The starting design was an 81-residue minibinder that lay with its first and third helices against a mostly helical face of FliS, a flagellar secretion chaperone from Gammaproteobacteria. All structures and outcomes here come from computational prediction, with each mutation judged at the modelled interface rather than measured.

Target sequence: MFNSQQALKQYSAVDQTVQAKHTTPHQLTAMLLSGVLRSLETAETAMKQKKFQLKGEQLNQAINIIEELDDSLDLENGGELAQNLRSLYPYMVQVLYKSSFNNDVSLVREVSDLLQEINSAWESIPLQYRNNTSIIK

Starting binder: MSELFERMVRVKNIFSAVFEAKYESSKGGKAFSEEELEEIDEAFRLLDEYLEEYKKSGKPSPELKEKIYETLKFLFDLLFR

Predicted complex (target, then binder):
Amino acid sequence: MFNSQQALKQYSAVDQTVQAKHTTPHQLTAMLLSGVLRSLETAETAMKQKKFQLKGEQLNQAINIIEELDDSLDLENGGELAQNLRSLYPYMVQVLYKSSFNNDVSLVREVSDLLQEINSAWESIPLQYRNNTSIIK
Amino acid sequence: MSELFERMVRVKNIFSAVFEAKYESSKGGKAFSEEELEEIDEAFRLLDEYLEEYKKSGKPSPELKEKIYETLKFLFDLLFR
């Protein structure tokens, strides 16, 4: 039988392969990428169910998170990747506004797919590079 | 101030805005149980305490450092569920 107390201890032990139980810029960005993806999934479901108040709330939430991701870019040191993301994040915001106005679920899916690619790449950064990444401030 | 400090302040502000939106849209916080509201309040208090100590000295207490990631994760999981 899986014990919740033992699961908590085991999770903490595995997490300690990162060696620090403190917050890093990589962890904050990872939380925000996961958060925007969750908001977009809820918005997609809400649009299909014609729950427009919930859709609006979730799209606004997603837009706020994308704007923080955009704000966090280090354009001085992040090179071409940071510059490409600086163009992509505002595009995503425009697409989400268009999606909301037209109630077009495919546009939410488009932004979600782009963010999933960004999130997958972010999670693939090896541990030794996470403290030296220049893409974010 | 360090870039990490500034990032944590902005993330806290995002989490606060998400909470306020859910609280207002649920007409007095019905989206959250009374226990959850108390836990959210405590989590934001711990975040504020951590950030204040970071600002003052750059050396938050070891107890706060051990708890701060789990505090952020708790807020994230609850607010984005």
């Amino acid at each position: 039988m899986f014990n919740s107390q033992q699961a908590l201890k085991q999770y903490s032990a595995v997490d300690q392969t990162v060696q620090a139980k403190h917050t890093t810029p990589h962890q904050l960005t990872a939380m925000l990428l996961s958060g925007v993806l969750r908001s977009l999934e809820t918005a997609e479901t809400a649009m299909k169910q014609k729950k427009f108040q919930l859709k609006g709330e979730q799209l606004n939430q997603a837009i706020n998170i994308i704007e923080e991701l955009d704000d966090s870019l280090d354009l001085e040191n992040g090179g071409e990747l940071a510059q490409n993301l600086r163009s992509l994040y505002p595009y995503m915001v425009q697409v989400l506004y268009k999606s909301s106005f037209n109630n077009d679920v495919s546009l939410v899916r488009e932004v979600s797919d782009l963010l999933q690619e960004i999130n997958s790449a972010w999670e693939s950064i090896p541990l030794q590079y996470r403290n030296n990444t220049s893409i974010i401030k | 101030m360090s870039e990490l400090f500034e990032r944590m302040v902005r993330v806290k502000n995002i989490f606060s805005a998400v909470f306020e939106a859910k609280y207002e849209s649920s007409k007095g916080g019905k989206a959250f149980s009374e226990e959850e509201l108390e836990e959210i309040d405590e989590a934001f208090r711990l975040l504020d305490e951590y950030l204040e100590e970071y600002k003052k000295s750059g050396k938050p207490s070891p107890e706060l450092k051990e708890k701060i990631y789990e505090t952020l994760k708790f807020l994230f999981d609850l607010l984005f569920r």

On the binder's helix 1, R7 and R10 formed salt bridges with target E68, while L4 and V11 rested against target P25, L28 and L32. On helix 3, Y69, L72, K73 and F76 gathered around target M31, and F80 covered target G35 and I65. Each round mutated the best binder so far, the parent.

## Round 1: A17M

A17M, in helix 1, was predicted to improve binding. The alanine had no lasting contact with FliS, whereas the longer methionine just reached target N64. Binder Y69 also replaced L72 against target T23. These small changes did not clearly explain the gain, but M17 was carried forward.

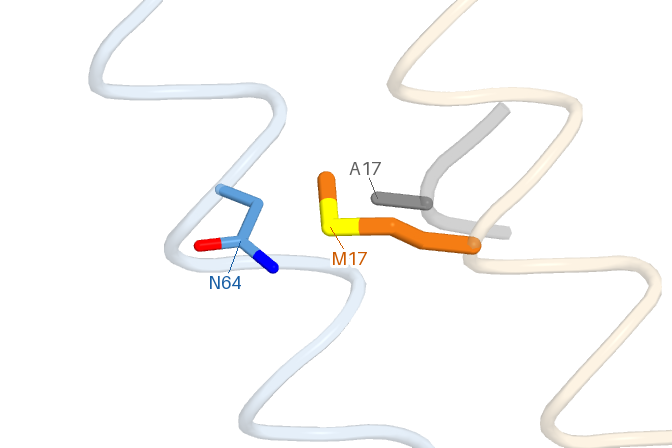
A17M beside target N64, with the old side chain gray, the new one orange and target residues blue, as in all the close-ups. Throughout, dashed lines are the polar contacts of just the one model drawn; the text goes by what most predictions agree on, which may be fewer bonds.

## Round 2: R7L and E66R

With R7L in helix 1 and E66R in helix 3, the modelled interaction got much weaker. R7 had combined its salt bridge to target E68 with hydrogen bonds to T29 and the P25 backbone. Leucine offered only nonpolar contact, with target P25, L28 and I136. R66 lost the glutamate's contact with target H22, and the pose shifted. Either mutation could have contributed, and both were dropped.

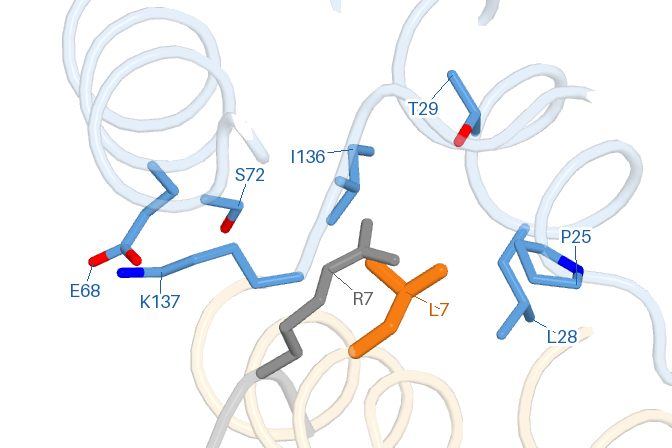
R7L among target P25, L28, T29, E68, S72, I136 and K137.

## Round 3: F76I

F76I, in helix 3, made a far poorer predicted binder. The phenyl ring had spread across target M31, S34, G35 and R38. Isoleucine kept M31 and made a backbone hydrogen bond to R38, but no longer covered S34 or G35. Glycine leaves a flat patch on a helix, which probably suited a ring better than a short, branched side chain. F76 stayed.

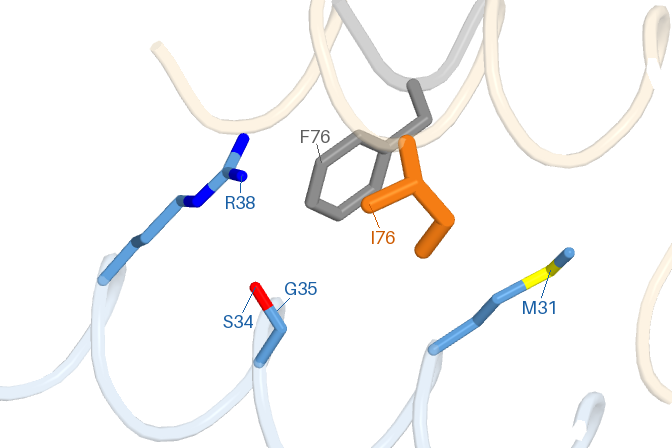
F76I against target M31, S34, G35 and R38.

## Round 4: L4I

L4I, near the start of helix 1, was expected to hurt binding badly. Both isomers touched target P25, but in the variant binder F15 lost target M31 and Y69 lost T23, while M17 settled closer to N64. Branching nearer the backbone may have disturbed how the helix sat, though the contacts hardly accounted for so large a drop. The parent kept L4.

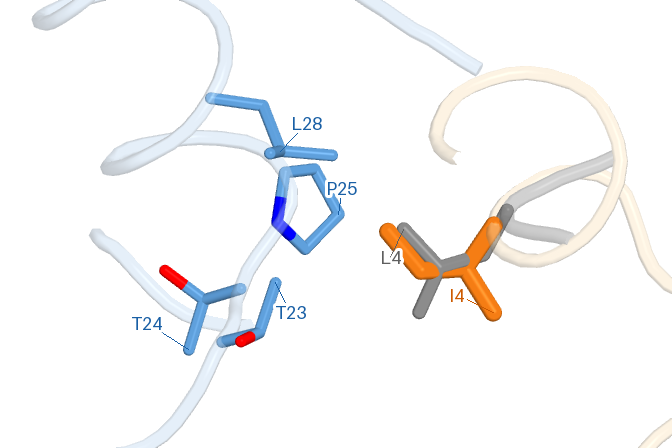
L4I near target T23, T24, P25 and L28.

## Round 5: K12F

The modelled interaction got stronger with K12F in helix 1. Neither side chain held any contact with FliS. Elsewhere, binder L4 picked up target T24 and Y69 let go of T23. The effect was presumably indirect, perhaps through the binder's own packing, and this variant became the parent.

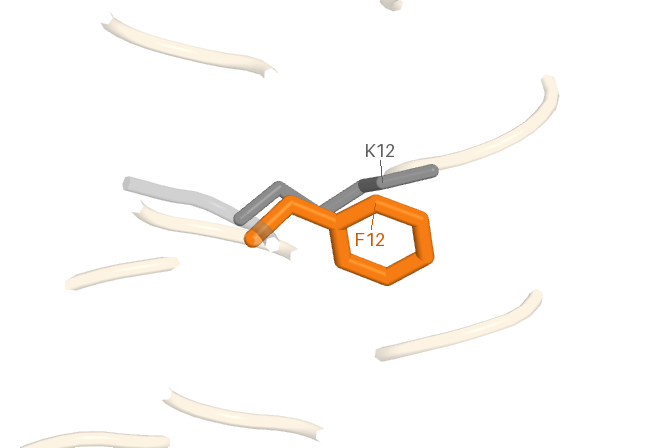
K12F, with no target residue close enough to be drawn.

## Round 6: R7Q

R7Q was predicted to impair binding severely. Glutamine still met target L28 and hydrogen-bonded to T29, but lost the E68 salt bridge, the bond to the P25 backbone and the contact with S72. The pose moved as well. A shorter, neutral side chain apparently could do only part of arginine's job, and the mutation was discarded.

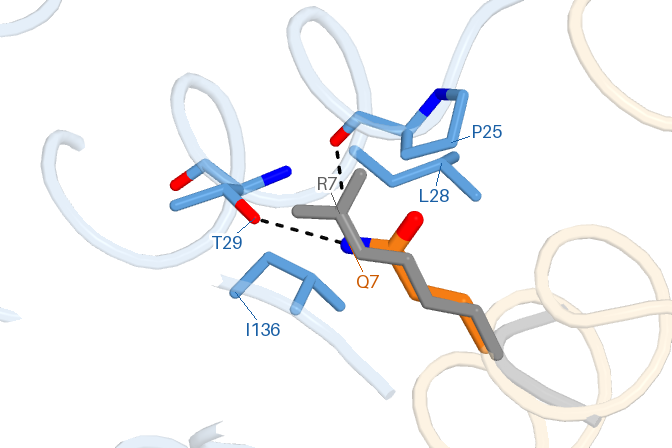
R7Q near target P25, L28, T29 and I136, with the old binder laid onto the new pose.

## Round 7: R7L

R7L on its own gave a much poorer predicted binder. The variant could not be placed reliably on FliS, so its contacts could not be interpreted. Leucine can form neither the side-chain hydrogen bonds nor the salt bridge that arginine had supplied, which was the likely problem. R7 was retained.

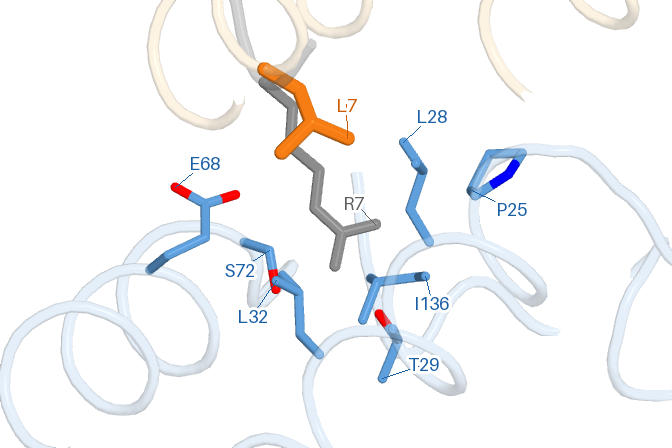
R7L among target P25, L28, T29, L32, E68, S72 and I136, with the variant laid onto the earlier design's pose.

## Round 8: K65I and L78I

K65I and L78I, both in helix 3, were together expected to help. Binder K65 had only grazed target T24, whereas isoleucine sat against it, plausibly a good match for threonine's methyl group. Position 78 had no steady target contact before or after. Binder P62 gained target T17 and Y69 gained L28, while V11 lost L32 and L72 lost M31. Neither mutation could be credited separately, and both entered the parent.

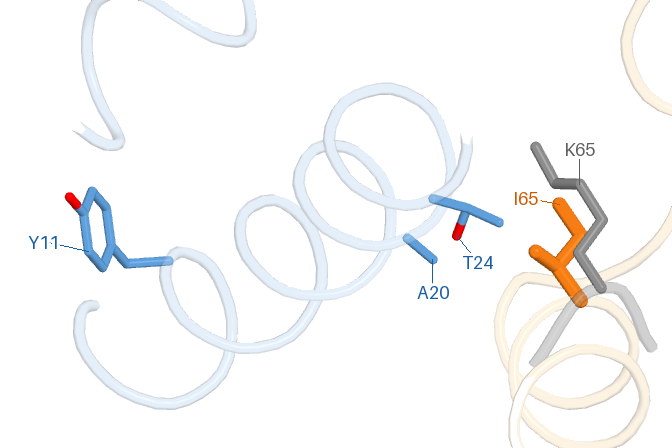
K65I near target Y11, A20 and T24.

## Round 9: E3Q and F76W

Pairing E3Q in helix 1 with F76W in helix 3 was predicted to impair binding greatly. Q3 lay against target K137 as the glutamate had. Tryptophan kept the phenylalanine's partners and added a hydrogen bond to the target M31 backbone, but binder Y69 lost target L28. The bigger ring may have displaced its neighbors, although the pair left the cause open. Neither was kept.

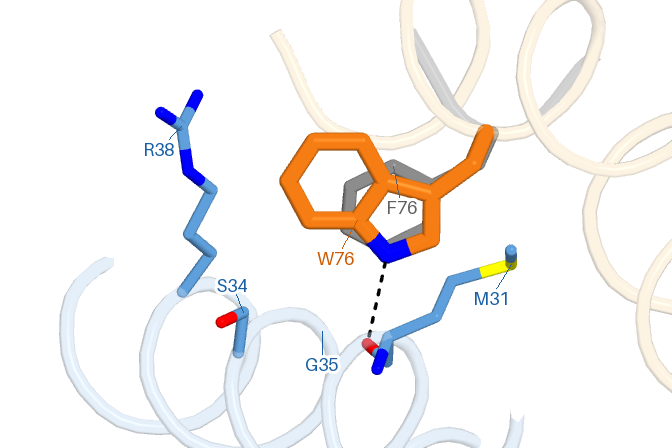
F76W against target M31, S34, G35 and R38.

## Round 10: S25D

S25D, in helix 1, left predicted binding about the same. Serine had brushed target Q53 and E57. Aspartate gained a hydrogen bond to Q53 but brought a negative charge close to E57, and the two effects may have cancelled. The parent kept its serine.

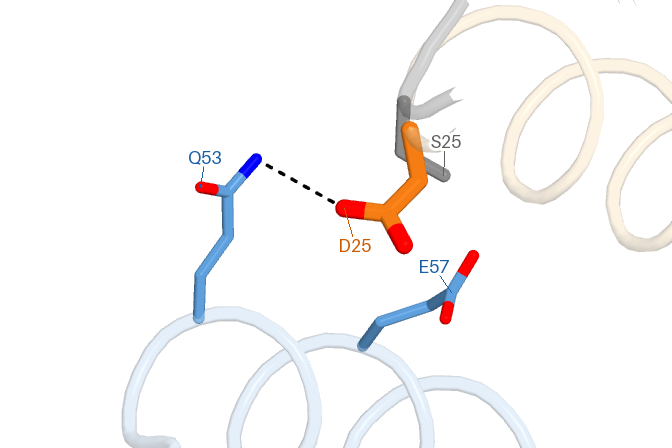
S25D beside target Q53 and E57.

## Round 11: R7L

R7L, applied to the current parent, made the modelled interaction far weaker. This time leucine was placed against target P25, L28 and I136, while binder E3 came close to the like-charged target D74. The nonpolar contacts evidently did not make up for arginine's polar bonds, so the parent stood.

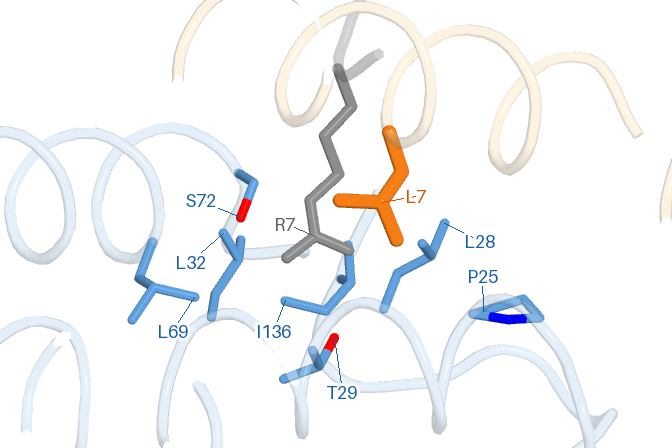
R7L among target P25, L28, T29, L32, L69, S72 and I136.

## Round 12: R7N and Y69L

The combination of R7N and Y69L was expected to hurt a great deal. Asparagine touched only target I136, giving up arginine's whole network. On helix 3, tyrosine had spanned target Q27, L28 and M31, but the smaller leucine reached only T24, which binder I65 no longer contacted. Given the earlier results at position 7, R7N might have sufficed, leaving the cost of Y69L unknown. Both were rejected.

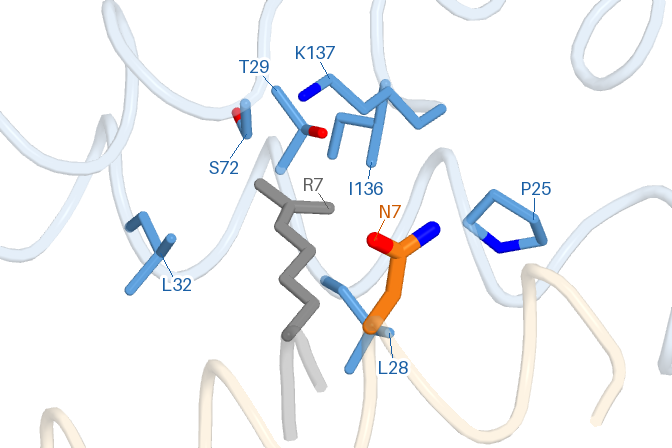
R7N near target P25, L28, T29, L32, S72, I136 and K137.

## Round 13: R10H and S25K

R10H with S25K, both in helix 1, produced a far poorer predicted binder. Histidine, shorter and usually uncharged, hydrogen-bonded to target E68 in place of arginine's salt bridge. K25 only skimmed target Q53, L54 and E57. Binder R7 also eased away from target T29, and Y69 from L28. The missing salt bridge was a plausible cause but was not isolated, and neither mutation was adopted.

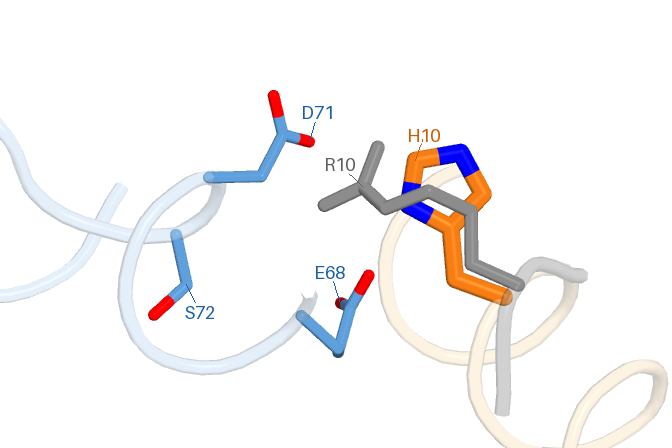
R10H beside target E68, D71 and S72.

## Round 14: E3Q

E3Q alone made no real difference to predicted binding. Either side chain rested against target K137, so the negative charge seemed dispensable, and E3 stayed. This pointed to F76W as the main cause of the drop in round 9, despite its extra hydrogen bond.

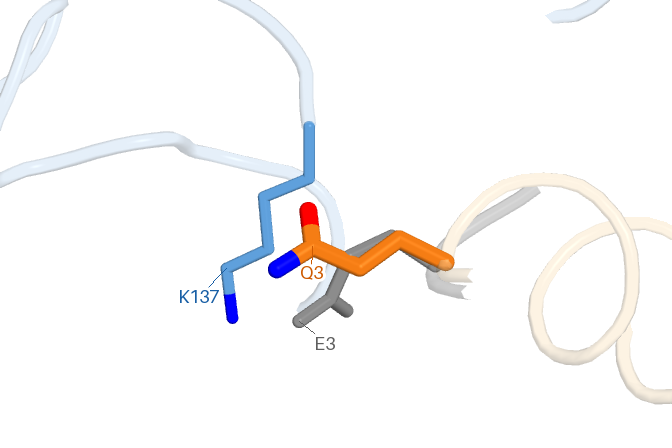
E3Q next to target K137.

## Round 15: K22R and F80H

The modelled interaction weakened sharply with K22R in helix 1 and F80H in helix 3. R22 hydrogen-bonded to target Q61, which lysine had only grazed. H80 touched target G35 and R38 but lost phenylalanine's contact with I65 and its backbone hydrogen bond to R38. Binder Y69, K73 and F76 lost contacts too. A polar ring may have suited this hydrophobic spot poorly, though the two effects could not be separated. The parent was unchanged.

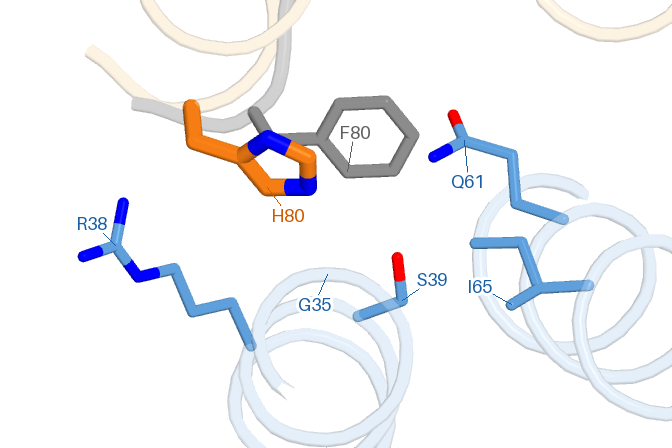
F80H among target G35, R38, S39, Q61 and I65.

## Round 16: R7Q

R7Q on the current parent was predicted to impair binding heavily. Glutamine held the hydrogen bond to target T29 and touched L28 and I136, but made no link to E68. The pose shifted, bringing binder V11 and I14 onto target L32 and taking P62 off T17. As before, arginine's reach and charge seemed necessary, and R7 remained.

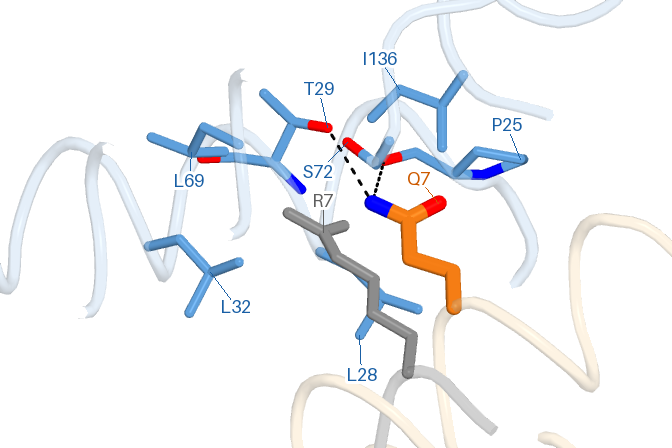
R7Q near target P25, L28, T29, L32, L69, S72 and I136.

## Round 17: R10K and F80L

Together, R10K and F80L were expected to hurt considerably. Lysine stayed against target E68 and kept a positive charge, yet formed no salt bridge, perhaps because it lacked arginine's length and forked tip. L80 kept the backbone hydrogen bond to target R38 but left G35 and I65 for Q61. Blame could not be divided from this pair alone, and it was dropped.

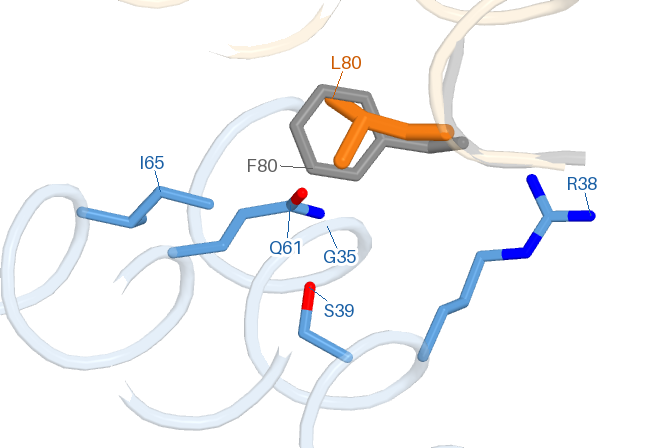
F80L, made alongside R10K, among target G35, R38, S39, Q61 and I65.

## Round 18: F80L

F80L by itself gave a poorer predicted binder. Leucine again traded target G35 and I65 for Q61, suggesting that hydrophobicity was not enough without the ring's shape. The loss was milder than in round 17, so R10K had probably added a cost of its own. F80 was kept.

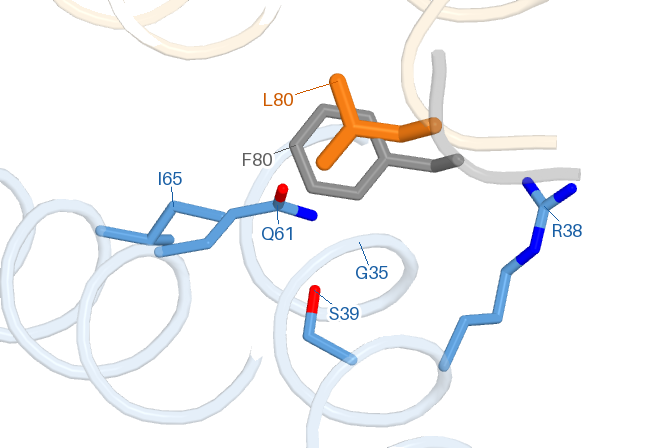
F80L among target G35, R38, S39, Q61 and I65.

## The design and its target

The best design came from round 8 and carried K12F, A17M, K65I and L78I. It was a far better predicted binder than the start, with a confidently modelled interface.

Final binder: MSELFERMVRVFNIFSMVFEAKYESSKGGKAFSEEELEEIDEAFRLLDEYLEEYKKSGKPSPELIEKIYETLKFLFDILFR

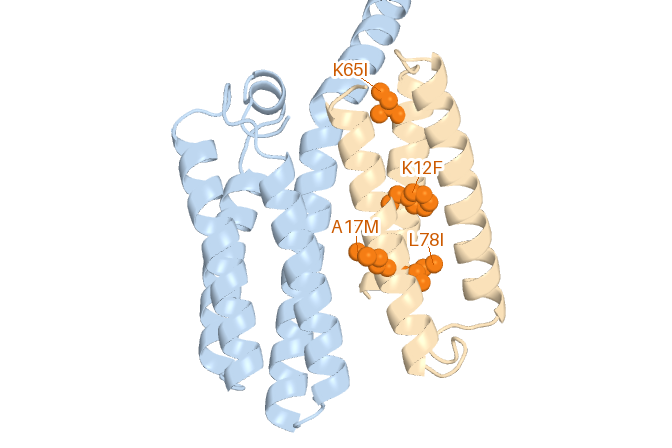
The final complex, with FliS pale blue, the binder pale orange and side chains that differ from the start as orange spheres.

The predictions favored arginine at binder position 7, linking target E68, T29 and the P25 backbone. Every replacement tried there fared much worse. They also favored arginine at 10 for its own salt bridge to E68, though that position was only tested in pairs, and leucine over isoleucine at 4, against target P25.

On helix 3, they favored phenylalanine at 76 and 80, covering the target surface around G35. Smaller aliphatic residues were predicted to impair binding at both, and variants with tryptophan at 76 or histidine at 80 also lost ground. Tyrosine at 69, over target Q27, L28 and M31, and isoleucine at 65, against T24, belonged to the favored arrangement but were never tested alone.

The predicted gains came from the interface's edge or outside it, and E3Q and S25D were tolerated. Against FliS, the models favored exploring such outer positions while avoiding any swap that gave up the arginines' bonds or changed the shape of the two phenylalanines, even for a new hydrogen bond.